# Tuning a minibinder against a Pyrobaculum DUF2175 protein

The starting design was a helical minibinder of 77 residues, set against a DUF2175 domain-containing protein from Pyrobaculum. It met the target through its third and fourth helices and the loop between them.

Target sequence: MRQLKKWKCAVCGEEVVEGQVFTFYAKGPVHWECLEKELSGMLYKDVDAAALLRLDHYLHEGIVLAKQLEYLAQNEKTKERIREIRKQLETLAAKLTNEITTSQP

Starting binder: SDEEAIRRARQILALVEAGDDEGARRQAGEYIAAYPNEQLSAFMDFLADSDNPEMMKHKAKKVIRRVEIEALRRRLQ

The predicted pose of the binder on its target:
């Protein structure tokens, strides 16, 4: 297994490590809890944004799980199916994070 | 530099759209090598290892948008 990538969280400055639930937004990589703090003012005022961010959290958790299951699957067709699903989750999550964090007109 | 970041992001987007995922990953890696301590290098690092061209498109567009907004902000100050 190759060495896990590490970054510095754009909000708290502490380490973000591959395998944690995190995302990239306009300022860079960010822990999930740090993103929620960063957006807290918007989330209190916008119930729809809060709902979307909650869904986005589950999408990111799903990506972490899908990567683990992709590694563990023994059947190659099953690995390919899980990989395809993981890629779809990644695409949806990237779109949704962009929509939530780009609340500009 | 912002010019280099946007040029690189546009090139990455074009390569992904042409189906050249390996070329796109290479361009991200070259940016990191040239500018290892810039804010956008973490973002390029994520792109350099991706096997997901659709996600790469969305991430590259985000880089372009960010650079354009920052350039506009500087002109208005």

On binder helix 3, A42, F43 and F46 covered a nonpolar patch formed by the target's strand residues W7, F24 and P29, while binder D45 and D49 paired with target K5. The binder's loop residues D51 and N52 lay against the target helix bearing R86, K87 and E90. Binder helix 4 continued along that helix and also reached the target loop at Y25 and A26.

All structures and outcomes described here were computed, and none was measured in an experiment.

## Step 1: D51L

When D51L was introduced, the predicted complex with the target was weaker. In the binder's loop, D51 had formed a salt bridge with target R86, and it had rested against target K87 and made a backbone hydrogen bond to it. The leucine variant could not be placed reliably on the target. Leucine is close to aspartate in size but cannot pair with arginine, which may explain the loss. The starting design was kept.

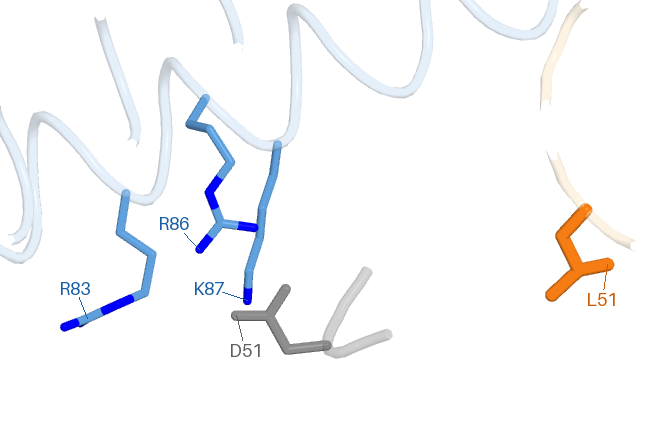
D51L laid onto the earlier design's pose, with the old side chain in gray, the new one in orange and target R83, R86 and K87 in blue. The close-ups each come from a single predicted structure, whose polar contacts are dashed; the discussion ignores those that don't recur across predictions.

## Step 2: K59Q

Basically, K59Q pushed predicted binding upward. On binder helix 4, K59 had only grazed target T23, F24 and A94, and the glutamine just brushed F24. Elsewhere, binder R66 came to lie against target K27 and hydrogen bond to its backbone, while binder D45 lost its backbone hydrogen bond to target K5.

The faint contacts at position 59 explain little, although a neutral amide may be easier than a charge to accommodate beside an aromatic ring. This variant became the best design so far.

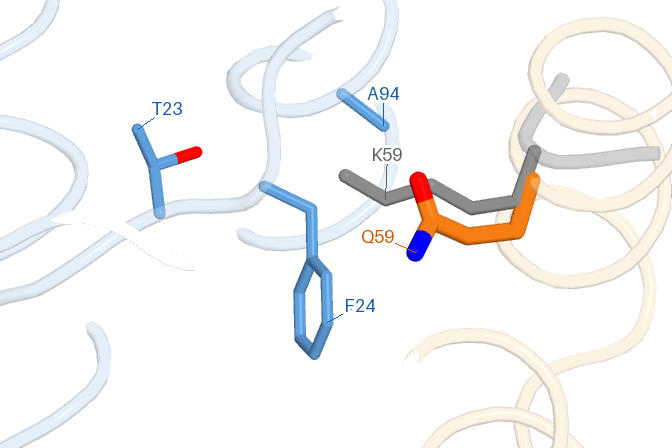
K59Q shown with target T23, F24 and A94.

## Step 3: D51I

The D51I variant, set against the best design so far, was predicted to be a far weaker binder. The loop aspartate had still engaged target R86 and K87, whereas isoleucine left no dependable binding arrangement. As with leucine, a hydrocarbon replaced a charge beside basic target residues, and branching close to the backbone may also have suited the loop poorly. The mutation was dropped.

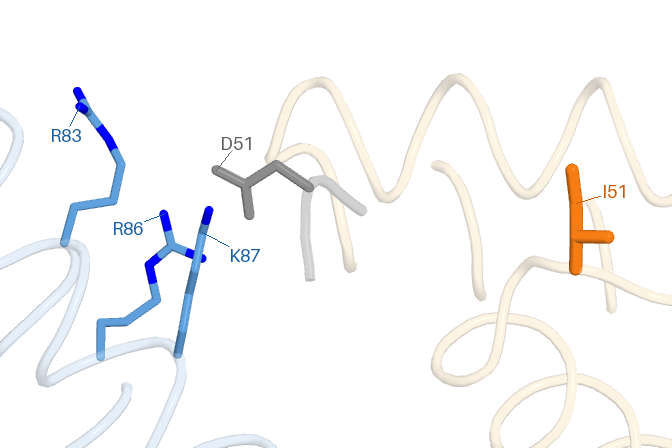
D51I superimposed on the earlier design's pose, beside target R83, R86 and K87.

## Step 4: N52E

In silico, N52E lowered affinity for the target sharply. Binder N52, also in the loop, had leaned on target K87 and hydrogen bonded to its backbone and to target E90 and T91. With glutamate, the binder's position became uncertain. An asparagine side chain can donate hydrogen bonds, but the longer, charged glutamate cannot, and it would probably be repelled by target E90. Asparagine stayed.

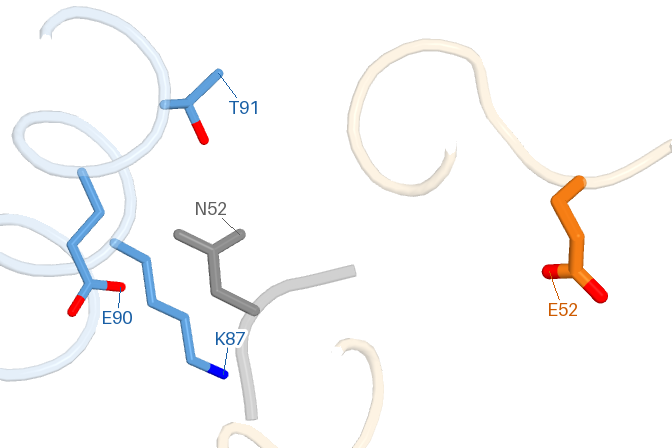
N52E laid onto the earlier design's pose, with target K87, E90 and T91.

## Step 5: D51S

With D51S, the computed affinity of the binder fell steeply. No trustworthy complex emerged to show what became of the loop's contacts with target R86 and K87. Serine is small and polar, so this result suggests that the trouble at position 51 went beyond greasy side chains and involved the missing carboxylate. Aspartate was retained.

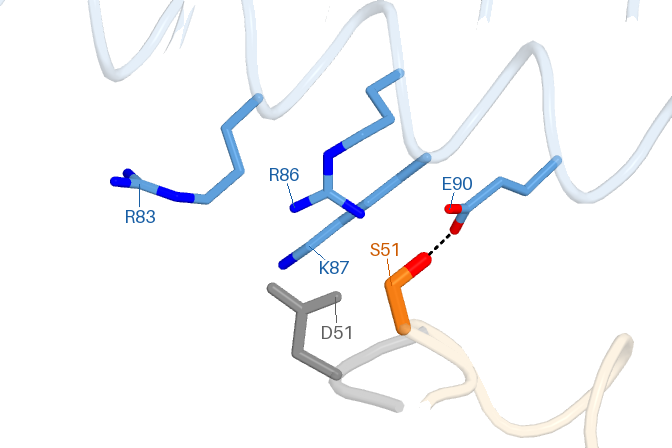
D51S near target R83, R86, K87 and E90.

## Step 6: D45Y

When D45Y was introduced, the modelled complex was much weaker. On binder helix 3, D45 had sat against target K5 and W7, forming a salt bridge with the lysine and a hydrogen bond with the tryptophan. The tyrosine variant had no well-defined placement. A compact carboxylate can serve both partners at once, which a large neutral ring probably could not. The mutation was set aside.

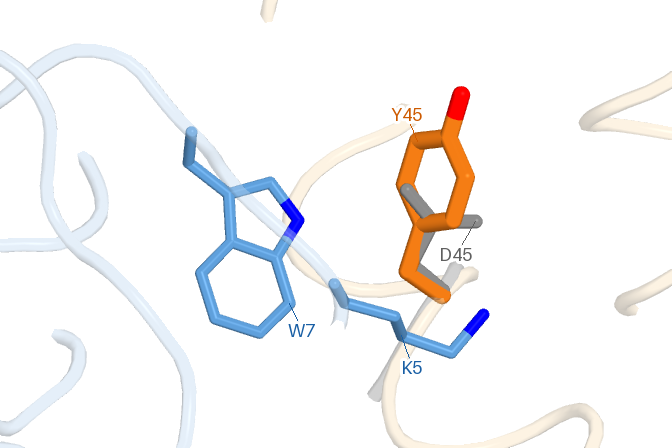
D45Y overlaid on the earlier design's pose, next to target K5 and W7.

## Step 7: F46Y

F46Y moved predicted binding upward. In the best design so far, F46 on binder helix 3 had rested on target F24, and the tyrosine reached target W7 as well. Binder D45 also regained its backbone hydrogen bond to target K5.

Tyrosine preserves the aromatic ring and adds only a hydroxyl, and this modest change may have seated the helix better on the target's aromatic patch. F46Y was carried forward with K59Q.

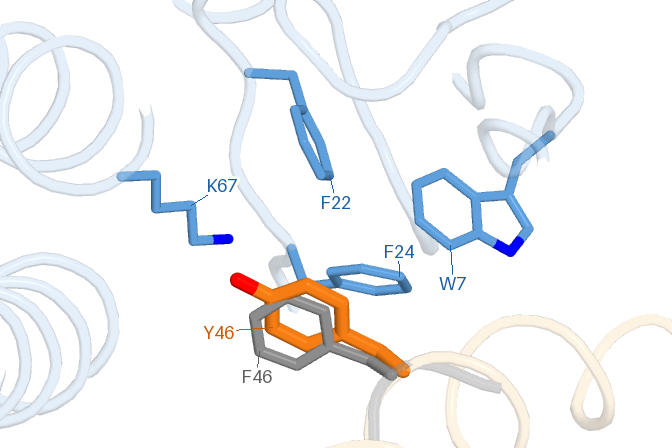
F46Y among target W7, F22, F24 and K67.

## Step 8: M55R

Compared with the best design so far, the M55R variant was a weaker binder in the prediction. M55, early in binder helix 4, had lain against target E90. Arginine did the same without forming a salt bridge, so an opposite charge nearby was no guarantee of pairing.

Binder D51 and R73 also ceased to sit near the like charges of target E70 and K27, respectively, which leaves the loss poorly explained by the contacts. Methionine was kept.

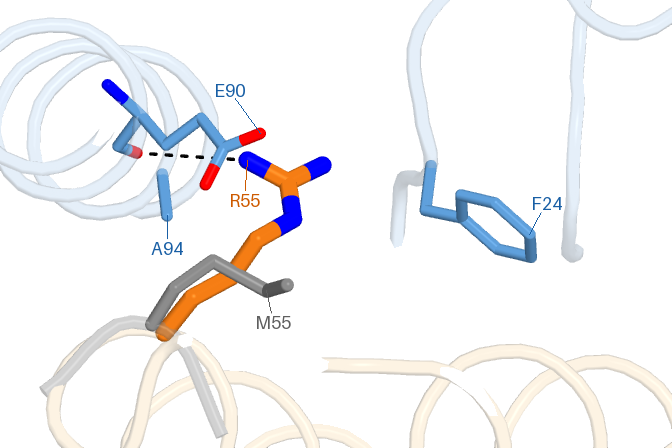
M55R with target F24, E90 and A94.

## Step 9: D51Y

In silico, D51Y greatly reduced affinity, and the variant could not be positioned with confidence. Binder D51 had been close to the acidic target residues E70 and E90, so a neutral replacement could in principle have eased repulsion. Its salt bridge with target R86 apparently mattered more, as the earlier replacements had also implied. The best design so far remained K59Q+F46Y.

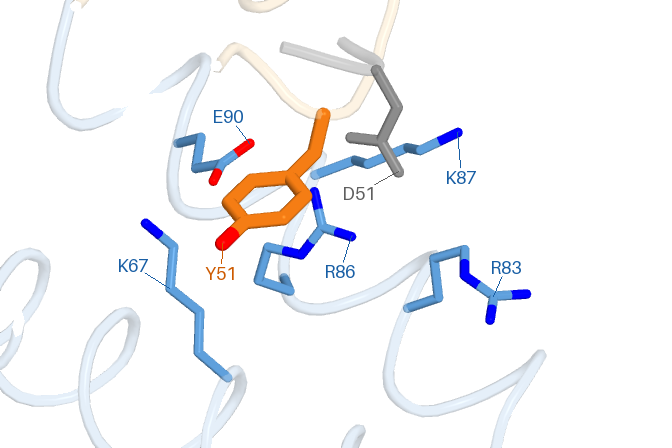
D51Y placed on the earlier design's pose, with target K67, R83, R86, K87 and E90.

## Step 10: K62Y

With K62Y, predicted affinity stayed about where it was. On binder helix 4, K62 had touched target F24 and N98 and hydrogen bonded to the F24 backbone. Tyrosine instead lay against target Y25 and N98 and bonded to the backbone of target A26, while binder H58 lost contact with target A94. The exchange seems to have been roughly even, and it was not adopted.

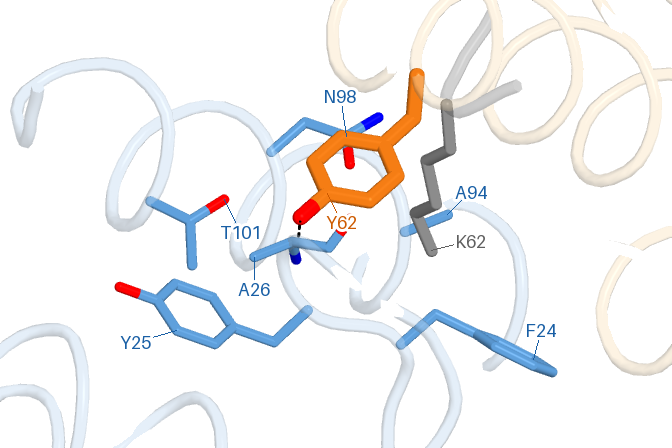
K62Y alongside target F24, Y25, A26, A94, N98 and T101.

## Step 11: A42M

Once A42M was introduced, the computed complex was weaker. A42 on binder helix 3 had fitted against target W7 and P29. Methionine kept those neighbors and added target K8, and the contacts along binder helix 4 were reshuffled. However, binder D45 lost its hydrogen bond to target W7. The longer side chain may have disturbed a close fit, at a cost that its extra reach did not repay. Alanine stayed.

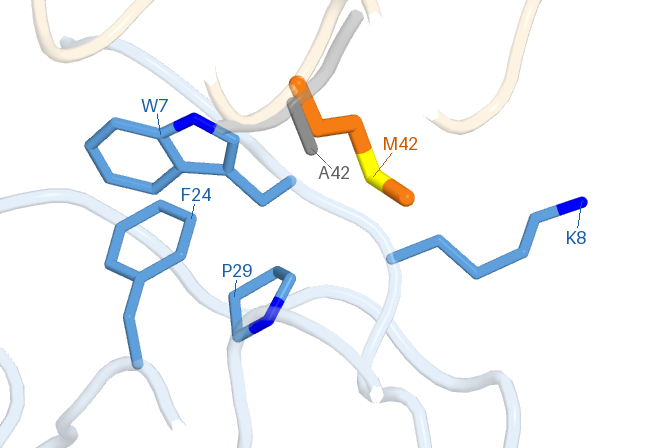
A42M beside target W7, K8, F24 and P29.

## Step 12: D49K

Basically, D49K pushed modelled binding downward. D49 on binder helix 3 had formed a salt bridge with target K5, but lysine found no lasting partner on the target. Binder D45 also lost its salt bridge and backbone hydrogen bond to K5. Reversing the charge probably repelled the target lysine and so unsettled the neighboring interaction. The mutation was discarded.

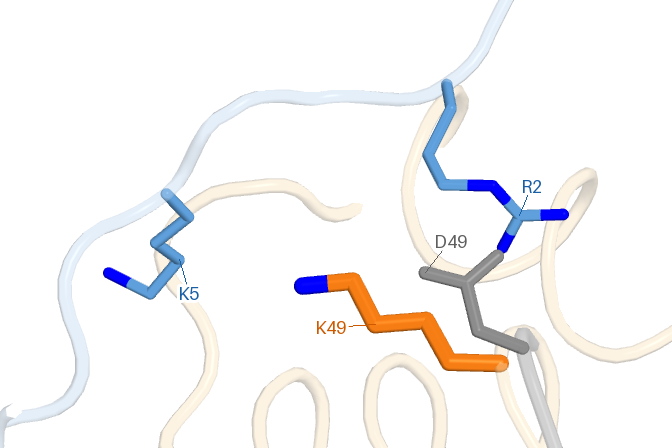
D49K with target R2 and K5.

## Step 13: F43M

The F43M variant, set against the best design so far, was predicted to be a roughly equivalent binder. At this site on binder helix 3, methionine covered target F24 and G28 as phenylalanine had, although binder D45 and D49 lost some of their bonding to target K5. A sizeable nonpolar side chain seemed sufficient here, even without a ring. With no clear gain, phenylalanine was kept.

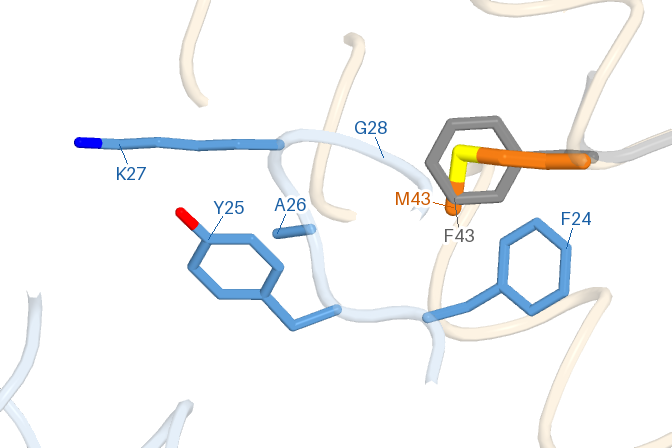
F43M near target F24, Y25, A26, K27 and G28.

## Step 14: K62L

In silico, K62L raised affinity for the target by a large margin. Leucine gave up the lysine's hydrogen bond to the target F24 backbone and its contact with target N98, and nestled against target F24 and Y25. Binder M55 gained contact with target A94, while binder D49 lost its salt bridge with target K5 and binder H58 parted from target K95.

A compact hydrophobic side chain plausibly suited these aromatic neighbors. Tyrosine had also removed the charge, without benefit, so shape and nonpolar character probably mattered too. The best design so far became K59Q+F46Y+K62L.

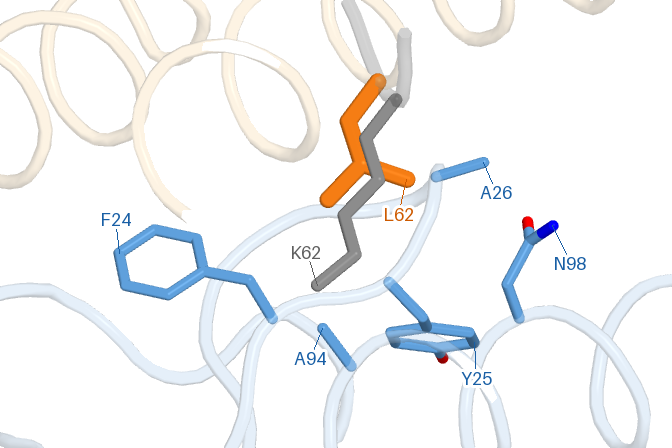
K62L among target F24, Y25, A26, A94 and N98.

## Step 15: H58Y

With H58Y, expected affinity was essentially unchanged. H58 on binder helix 4 had rested on target A94. Tyrosine preserved that contact and added a hydrogen bond to the target F24 backbone, but binder D45 lost its backbone hydrogen bond to target K5. Gain and loss may have cancelled, and histidine was retained.

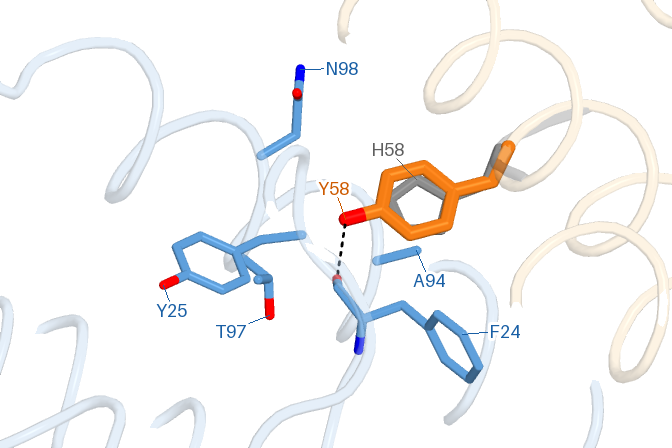
H58Y with target F24, Y25, A94, T97 and N98.

## Step 16: D45H

When D45H was introduced, the predicted complex was far weaker. Histidine still touched target K5, but lacked the aspartate's salt bridge and backbone hydrogen bond to it, as well as the hydrogen bond to target W7. The binder shifted, separating its Y46 from target F24 and its F43 from target G28.

A restored salt bridge between binder D49 and target K5 did not compensate. Together with D45Y, this suggests that the carboxylate at position 45 helped hold helix 3 in place. The mutation was rejected.

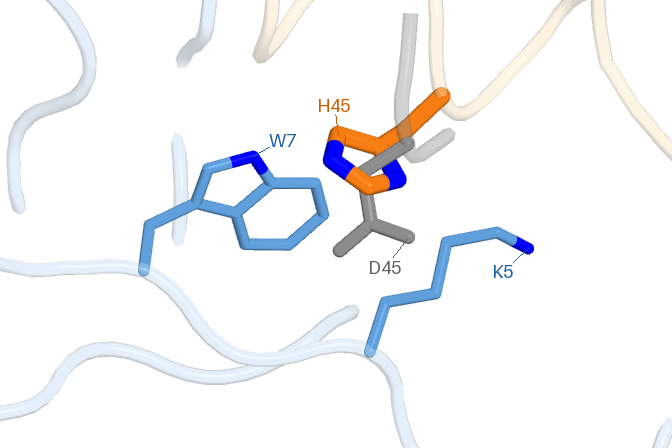
D45H next to target K5 and W7.

## The final design and what the target wants

The best design overall was F46Y+K59Q+K62L. It was predicted to bind far better than the starting design, and its interface was modelled with confidence.

Final binder: SDEEAIRRARQILALVEAGDDEGARRQAGEYIAAYPNEQLSAFMDYLADSDNPEMMKHQAKLVIRRVEIEALRRRLQ

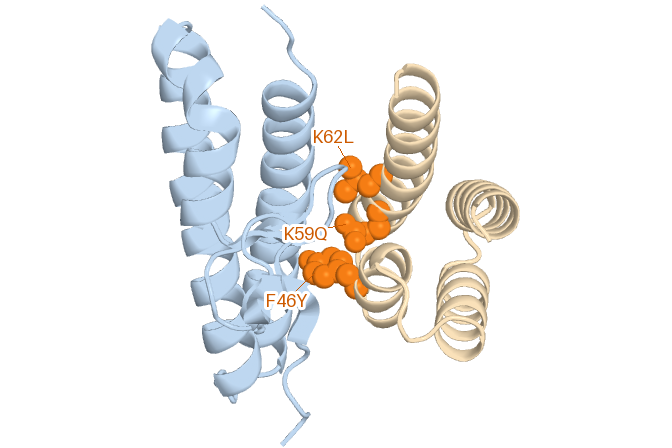
The whole final complex, with the target in pale blue, the binder in pale orange and the side chains changed by F46Y+K59Q+K62L as orange spheres.

The predictions favored a binder that covered target W7, F24, Y25 and P29 with well-fitted, uncharged side chains. On the binder, that meant a small alanine at 42, phenylalanine or methionine at 43, tyrosine at 46, glutamine over lysine at 59 and, above all, leucine at 62.

Around that patch, they favored short polar side chains with specific partners: binder D45 for target K5 and W7, binder D51 for target R86 and K87, and binder N52 for target K87 and E90. Every replacement tried at these positions lowered predicted binding, usually by a lot.

The predictions also argued against extra bulk at binder position 42 and positive charge at 49 or 55. Tyrosine at 58 or 62 formed a new hydrogen bond to the target backbone but brought no clear predicted gain.